The target was a DUF6916 domain-containing protein from Azospirillaceae.

Target sequence (possibly a single domain): MLDIVTRDMFFPHLDKKWVLEDGGGGYLELTLVKADPMHRTKIALVQRMPFLLIFRGPSDKIANEGTYNLSHPIVGTIEGVNVVPTMDLMDPDYPGARYYQVIFC

Starting nanobody, numbered sequentially along the chain: EVQLQASGGGLVQAGGSLRLSCAASGRNASKRAMAWFRQAPGKEREFVTAISHSGLISSYTDSVKGRFTISRDNAKNTVYLEMNSLKPEDTAVYYCATSDSSSLSLVPRDDDVAYWGQGTQVTVSS

The two are predicted to dock like this:
């Protein structure tokens, strides 16, 4: 399932709401703020160009590193996604926001 | 049929730290979201923080963000509240709470709660 996910599924939905669910009643609404290709320094035979997603979340909720289901109304649900807290992007319009990265290799 | 036992309260000076524990027992104790509420003298009981049953997602009221951290150990059916940089306004009885189901709003109200612990006193002196 995860091996067929591509950057193009996300790029049209920049600045849109996505939902993170932990399978235990936890729910977190996030905004997709980056969907960038990852250029490798080592050439490998792969079916998919690796890419990075960055999501912005609210200041009053925290998602720990872990495995989640990630969903969007149009894209559907992608299960088993590893999500990792990352650096604050220091956007003055979103003080205190928390950021999360997802990497698809 | 769920029992909640809160402990770890005490007297601490402003700027100090405390760690509260809430041990849960009973049917499906590990599959329930858990929350901490507090009640200061003469005030209504208010939400402080909550954690999903997986332990992965937590939420905090504004006055404690950056100072308090909720966590859980499902092997022990215990939820912890690490309280740092304590202030006199944090003085209250702290109650742990849970619901009838695996789902509890991560910003719950009193009427969302099915089971309450007896509470543990936290006193922060200036």
């Amino acid at each position: 399932m995860l091996d067929i996910v591509t950057r193009d599924m996300f790029f049209p939905h920049l600045d849109k709401k996505w939902v993170l669910e932990d399978g235990g009643g936890g729910y977190l609404e996030l905004t997709l703020v980056k969907a960038d290709p990852m250029h490798r320094t080592k050439i490998a035979l792969v079916q998919r160009m690796p890419f990075l997603l960055i999501f912005r979340g609210p200041s009053d909720k925290i998602a720990n590193e872990g495995t989640y289901n990630l969903s969007h109304p149009i894209v559907g649900t992608i299960e088993g996604v590893n999500v990792v807290p990352t650096m604050d992007l220091m956007d003055p319009d979103y003080p205190g926001a928390r950021y999360y990265q997802v990497i698809f290799c | 049929e769920v029992q909640l036992q809160a402990s770890g309260g005490g007297l601490v000076q402003a700027g100090g730290s405390l760690r509260l524990s809430c041990a849960a027992s009973g049917r499906n104790a590990s599959k329930r979201a858990m929350a901490w509420f507090r009640q200061a003298p003469g005030k209504e009981r208010e939400f402080v923080t909550a954690i999903s049953h997986s332990g992965l997602i937590s939420s905090y009221t504004d006055s404690v963000k950056g100072r308090f951290t909720i966590s859980r150990d499902n092997a022990k059916n215990t939820v912890y509240l690490e309280m740092n940089s304590l202030k006199p306004e944090d003085t209250a009885v702290y109650y742990c709470a849970t619901s009838d189901s695996s789902s509890l709003s991560l910003v719950p109200r009193d009427d969302d709660v099915a089971y309450w612990g007896q509470g543990t006193q936290v006193t922060v002196s200036s």

All structures and binding outcomes below were computational estimates, and none was measured.

## Design 1

The combination of S52K, S58A, S59A and L106K was strongly disfavored by the calculation relative to the starting nanobody. In the starting binder's CDR2, S52 had hydrogen-bonded to target D22, S58 had paired its backbone with target I62, and S59 had rested against target K61. The variant could not be placed reliably on the target, so its contacts were unknown and no single mutation could be blamed.

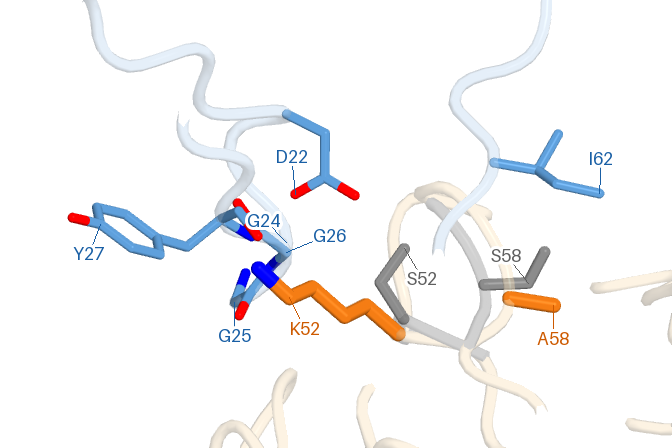
S58A and S52K overlaid on the earlier pose near target D22, G26 and I62, with old side chains gray, new ones orange and target residues blue. Each close-up shows one of several predicted models, with close polar atoms joined by dashes; the discussion ignores those that don't recur across predictions.

## Design 2

S105E, in CDR3, was predicted to be neutral, and the starting sequence remained the current lead. Neither serine nor glutamate made a lasting target contact here. A backbone hydrogen bond between binder H53 and target G24 disappeared without evident cost.

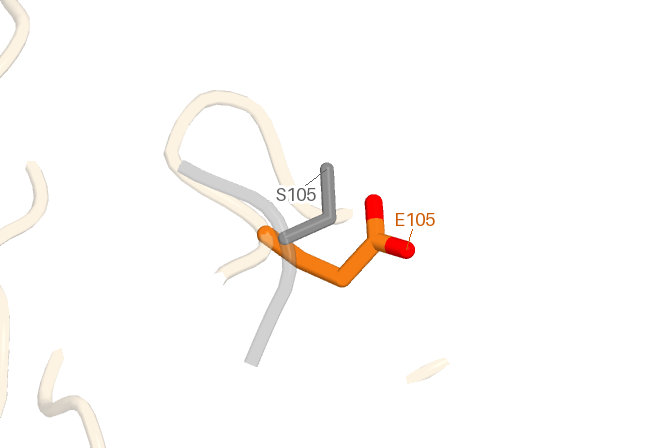
S105E, with no target residue near enough to be drawn.

## Design 3

With H53S, S103L, S105E and L106I, the modelled interaction got stronger, and all four mutations entered the current lead. Binder S53 kept the histidine's packing and backbone hydrogen bond with target G24 and added a side-chain bond to that glycine's backbone. In CDR3, L103 made no stable contact, while E105 and I106 only grazed the target. The extra bond, from a small hydroxyl able to approach exposed main chain, was a plausible source of the gain, although H53S was not tested alone.

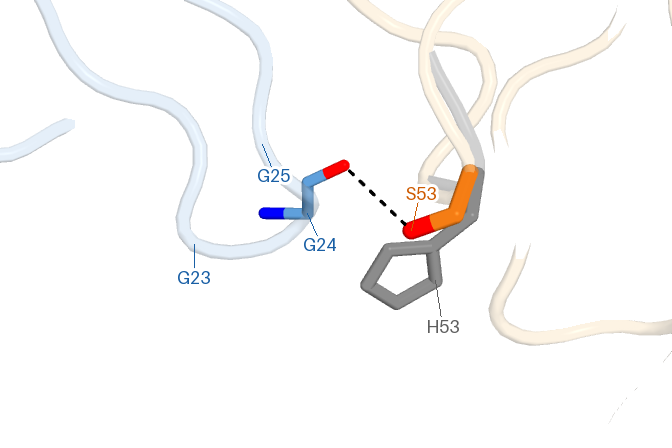
H53S beside target G23, G24 and G25.

## Design 4

P108Y was predicted to be beneficial and was carried forward. The CDR3 proline had made no persistent contact, and the tyrosine only brushed target K61. Elsewhere, the backbone of binder L56 gained a hydrogen bond to target Y68. The benefit may therefore have been indirect, arising from a change in how the nanobody was seated.

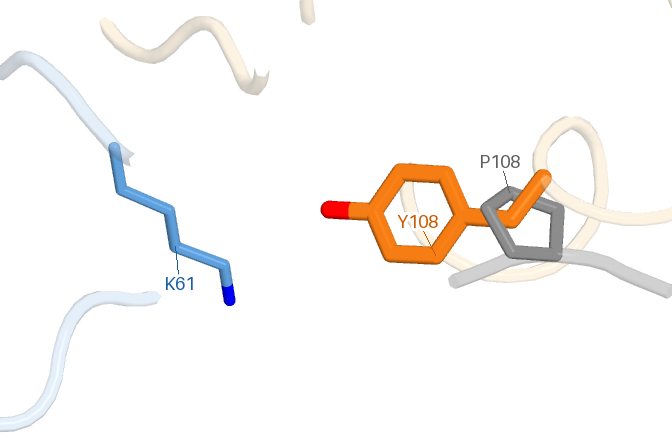
P108Y near target K61.

## Design 5

S58T weakened the modelled interaction relative to the current lead. Threonine preserved the backbone hydrogen bond with target I62. Nearby, a bond to target N64 shifted from the backbone of binder G55 to that of L56, and binder I57 gained packing against target K61. These small rearrangements did not clearly explain the cost of one added methyl group.

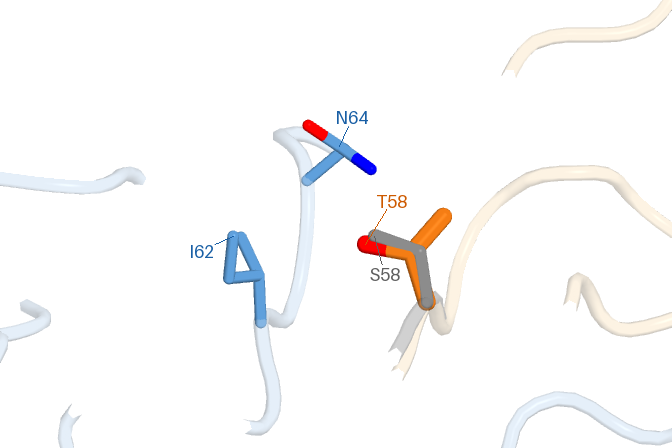
S58T with target I62 and N64.

## Design 6

Together, S52G, S54G, S58G and L104A were predicted to be severely damaging, and no dependable binding mode emerged. The mutations removed both binder hydroxyls that had bonded to target D22 and shortened L104, the CDR3 residue that had packed against target G26 and shared a backbone bond with target G25. Three new glycines may also have made CDR2 too flexible, but these effects could not be separated.

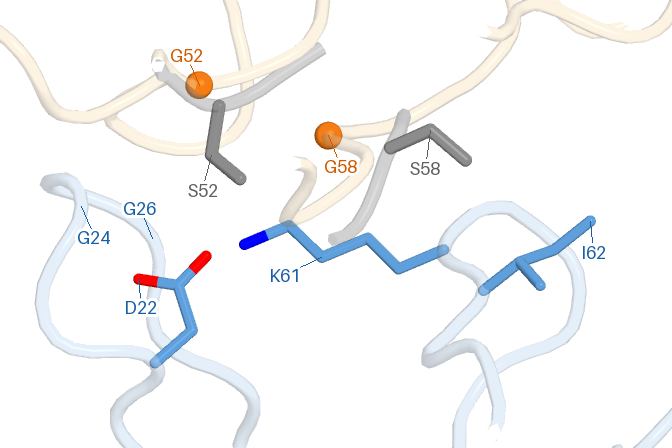
S58G and S52G superimposed on the earlier pose, with target D22, G24, G26, K61 and I62.

## Design 7

The calculation strongly disfavored L56F. Like leucine, the CDR2 phenylalanine lay against target D22 and Y68 and paired its backbone with target N64, but its backbone bond to target Y68 was missing. The rigid ring may have fitted this site poorly, though one lost bond hardly accounted for so large a penalty.

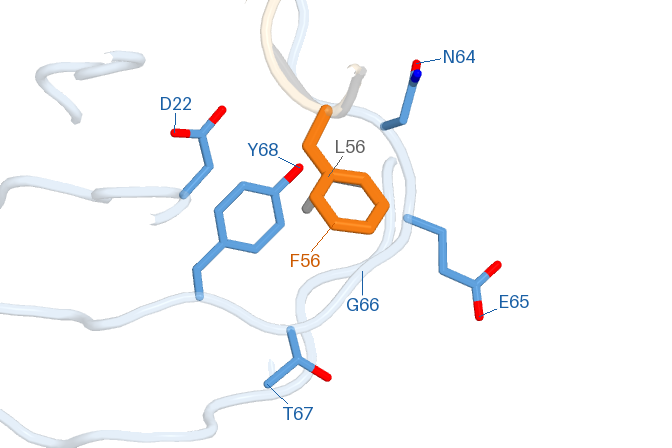
L56F among target D22, N64, G66, T67 and Y68.

## Design 8

S54K, L56S and I57Y made the modelled interaction much weaker. Binder K54 lay along target D22, G23 and G24 without the serine's hydrogen bond to D22. Binder S56 supplied a new bond to that aspartate, and Y57 extended to target L28, K61 and the backbone of L20. However, binder S53, Y60 and K65 lost hydrogen bonds with target G24, D60 and S59, respectively. Accommodating the larger side chains may have loosened both ends of the interface, outweighing the new local contacts.

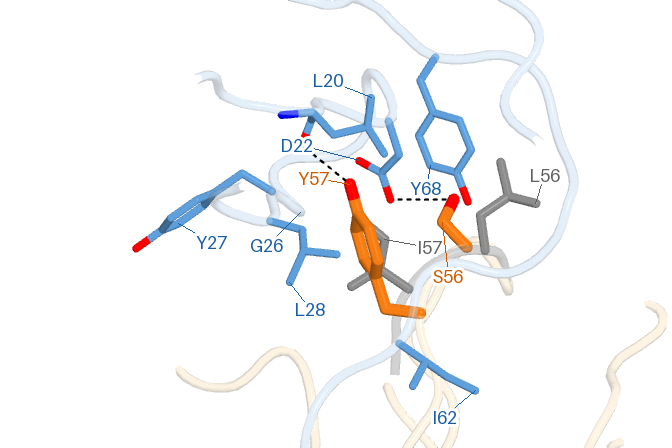
I57Y and L56S with target L20, D22, Y27, L28 and Y68.

## Design 9

Combining S53T, S54D and L56D was predicted to be highly deleterious. The complex was too uncertain for contacts to be assigned. In the current lead, binder S54 and L56 both touched target D22, so two aspartates there would probably have been repelled by its negative charge. L56D also removed the hydrophobic side chain that had covered target Y68.

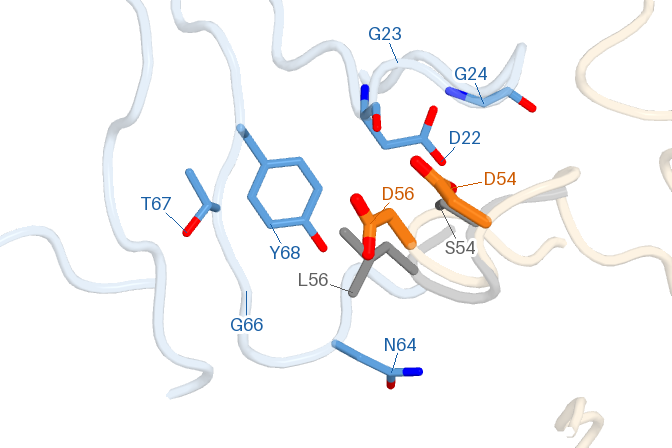
L56D and S54D placed on the earlier pose near target D22, G24, N64 and Y68.

## Design 10

The set S53A, L56M, S58V and L104F was disfavored by the calculation. Binder M56 spread onto target G66 and T67, and V58 added packing against target I62. Meanwhile, A53 lost both hydrogen bonds to target G24, and F104 left target G25 and G26 for K61. The broader nonpolar contact apparently failed to compensate for releasing this glycine-rich turn, although the individual contributions were unresolved.

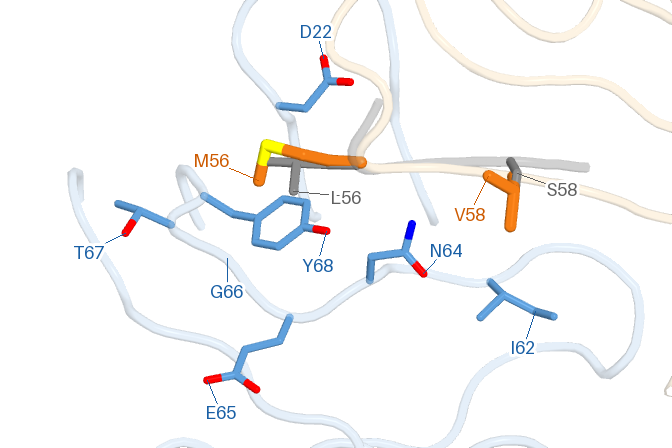
L56M and S58V with target D22, I62, G66, T67 and Y68.

## Design 11

G55Q was predicted to be tolerated but offered no advantage, and it was not retained. This CDR2 position bonded to target N64 through its backbone, which glutamine could also do. Binder S54 and L56 gained packing against target D22 and G66, respectively, while S53 lost its packing against target G24.

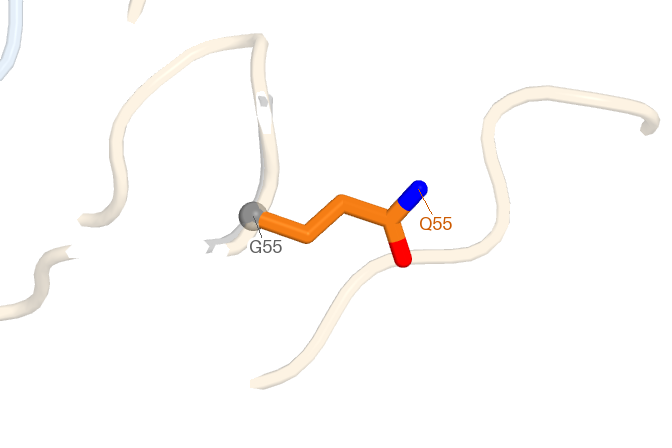
G55Q, with no target residue within drawing distance.

## Design 12

Introducing I57P, S58I and Y108D greatly weakened the modelled interaction and left no credible bound arrangement. Binder I57 had been the hydrophobic center of the interface, touching target D22, G26, Y27, A63 and Y68. Proline would be expected to fill that site poorly and could distort the adjacent backbone pairing with target I62. The design also gave up the previously favored Y108, so the cause remained ambiguous.

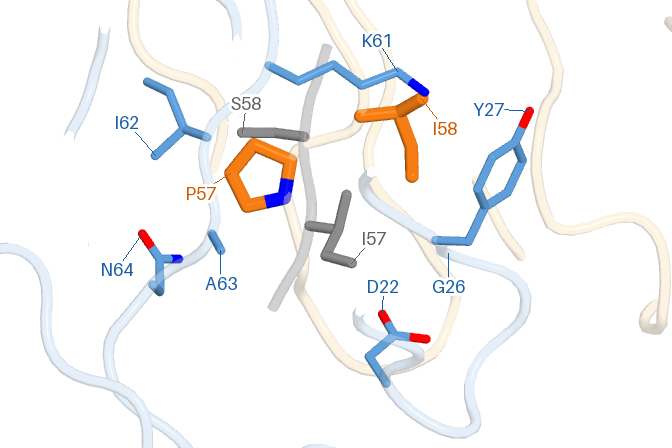
I57P and S58I overlaid on the earlier pose, with target D22, G26, Y27, I62 and A63.

## Design 13

On its own, S52L was predicted to be highly damaging. Leucine could not replace the serine's hydrogen bond to target D22 and made only marginal contact with target D22 and G26. Neighboring binder S53 also lost its packing and both bonds with target G24. This suggested that a small hydrogen-bond donor at position 52 both satisfied the carboxylate and let CDR2 lie close to the target's turn.

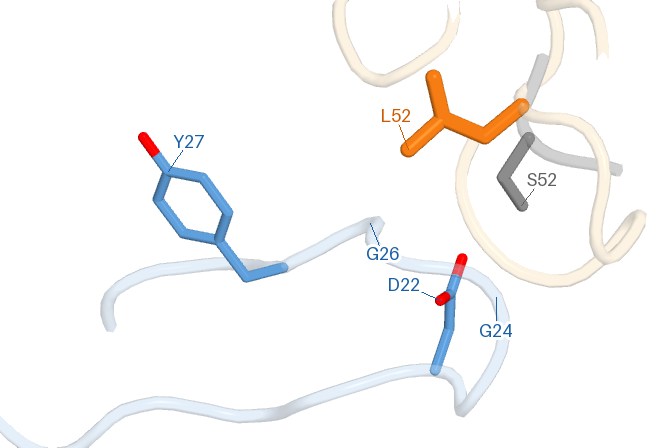
S52L beside target D22, G24, G26 and Y27.

## Design 14

S53N was disfavored by the calculation. Asparagine still packed against target G24 and bonded to it through its side chain, but the bond between the two backbones was lost. Serine's shorter reach may have suited making both bonds at once. That explanation was tentative, since the same backbone bond had vanished without penalty in design 2.

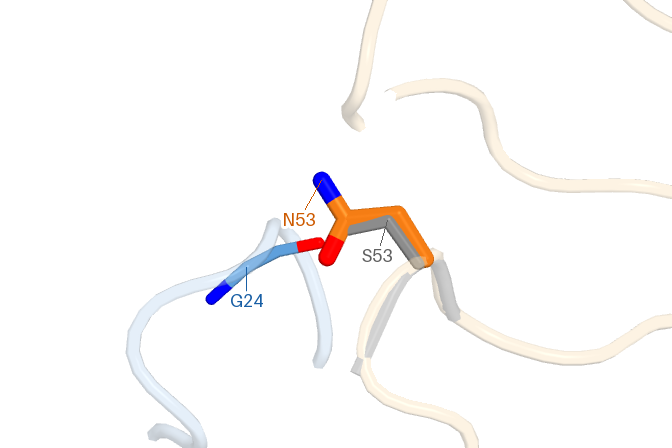
S53N next to target G24.

## Design 15

The modelled interaction became far weaker with S52D, L103W, L104P and Y108S. Binder D52 bonded to the backbone of target G26 but placed a negative charge beside target D22, where serine had formed a hydrogen bond. In CDR3, W103 gained packing against target G25, G26 and K61, whereas P104 and S108 lost contact. Binder L56 also lost its backbone bond to target Y68. Charge repulsion and the detachment of position 104 were both plausible contributors.

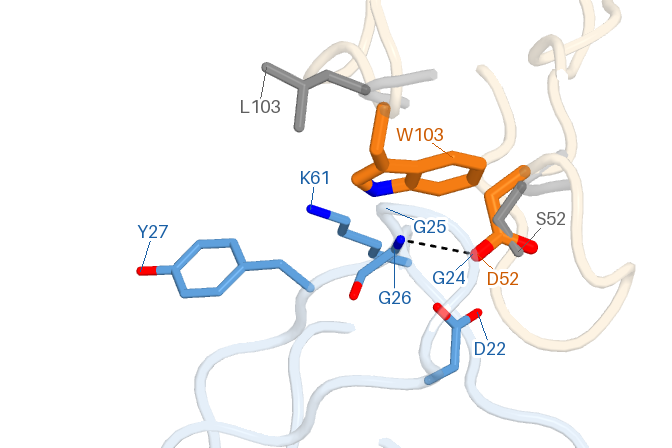
L103W and S52D with target D22, G25, G26 and K61.

## Design 16

E105Y was predicted to be deleterious. The glutamate had held no stable contact in the current lead, and tyrosine only skimmed target G25. Adjacent binder L104, however, lost its backbone bond with target G25 and its packing against target G26. The bulky ring probably acted indirectly, by shifting this part of CDR3.

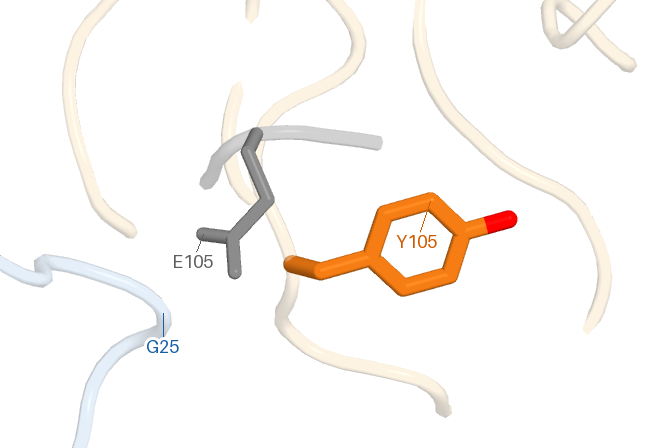
E105Y near target G25, with the earlier binder superimposed on the new pose.

## Design 17

S59R, I106S and A114N were together predicted to be advantageous, and this design became the current lead. At binder position 59, serine's packing against target K61 gave way to an arginine salt bridge with target D60, while binder I57 picked up contact with K61. CDR3 positions 106 and 114 had no lasting target contact before or after. The new charge pair was thus the likeliest explanation, though it was not isolated.

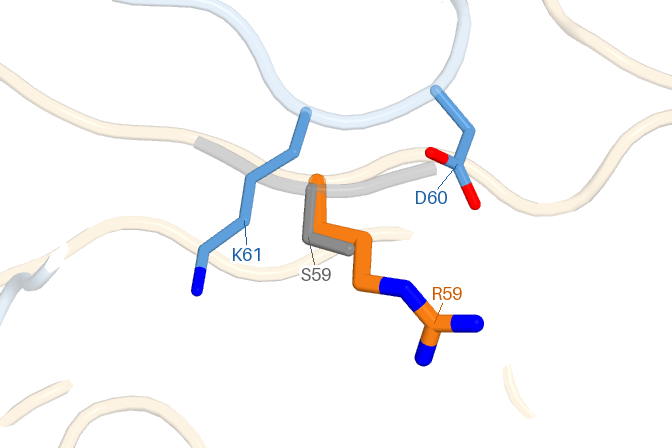
S59R with target D60 and K61.

## Design 18

The calculation disfavored the combination of N28G, S53W, R59S and E105D. Returning binder position 59 to serine removed the salt bridge with target D60. Binder W53 kept the packing and backbone pairing with target G24 but lacked serine's side-chain bond. A new salt bridge between binder D105 and target K61 seemingly did not offset these losses. Position 28, in CDR1, made no consistent contact in either form.

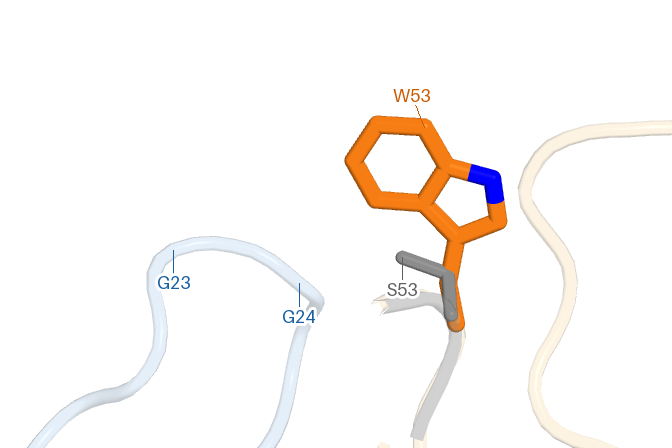
S53W beside target G23 and G24.

## Design 19

S52D, S53E, S54T and L104M were predicted to be strongly deleterious as a group. Binder T54 preserved the hydroxyl bond to target D22, but D52 again brought a like charge close to that aspartate. Binder E53 lost both hydrogen bonds to target G24, and M104 moved from target G25 and G26 to K61. Although binder E105 gained a hydrogen bond to target Y27, repulsion and a looser hold on the glycine-rich turn probably dominated.

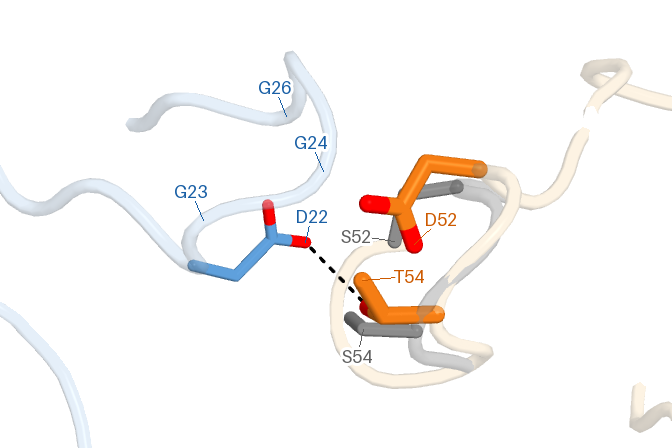
S52D and S54T with target D22, G23, G24 and G26.

## Final design and target preferences

Design 17 was the best overall, with a modelled interaction much stronger than that of the starting nanobody. It carried H53S, S59R, S103L, S105E, L106S (by way of isoleucine), P108Y and A114N, and its interface was predicted with confidence.

Final sequence: EVQLQASGGGLVQAGGSLRLSCAASGRNASKRAMAWFRQAPGKEREFVTAISSSGLISRYTDSVKGRFTISRDNAKNTVYLEMNSLKPEDTAVYYCATSDSSLLESVYRDDDVNYWGQGTQVTVSS

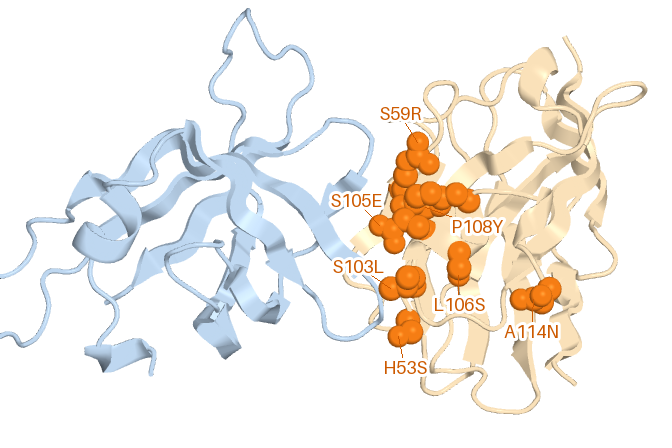
The whole final complex, with the target pale blue, the binder pale orange and side chains that differ from the start shown as orange spheres.

The predictions favored an interface carried by CDR2 and the framework just after it. The backbones of binder L56, S58 and Y60 paired with target N64, I62 and D60, and binder K65 hydrogen-bonded to target S59. Along this stretch, the preferred side chains were aliphatic L56 and I57 against target Y68 and its surroundings, serine at 58, and probably arginine at 59, opposite target D60. Position 55, which bonded through its backbone, accepted glutamine as well as glycine.

Around target D22 and the following glycines, the calculation favored small hydroxyl-bearing residues, with binder S52 and S54 bonding to the carboxylate and S53 to the backbone of target G24. CDR3 contributed mainly through L104 against target G25 and G26, and tyrosine at 108 was favored despite little direct contact.

The predictions argued against acidic binder residues near target D22, bulky residues at 52, an aromatic ring at 56 or 105, and even modest branching at 58. Added packing generally brought no predicted benefit when it came at the expense of backbone hydrogen bonds.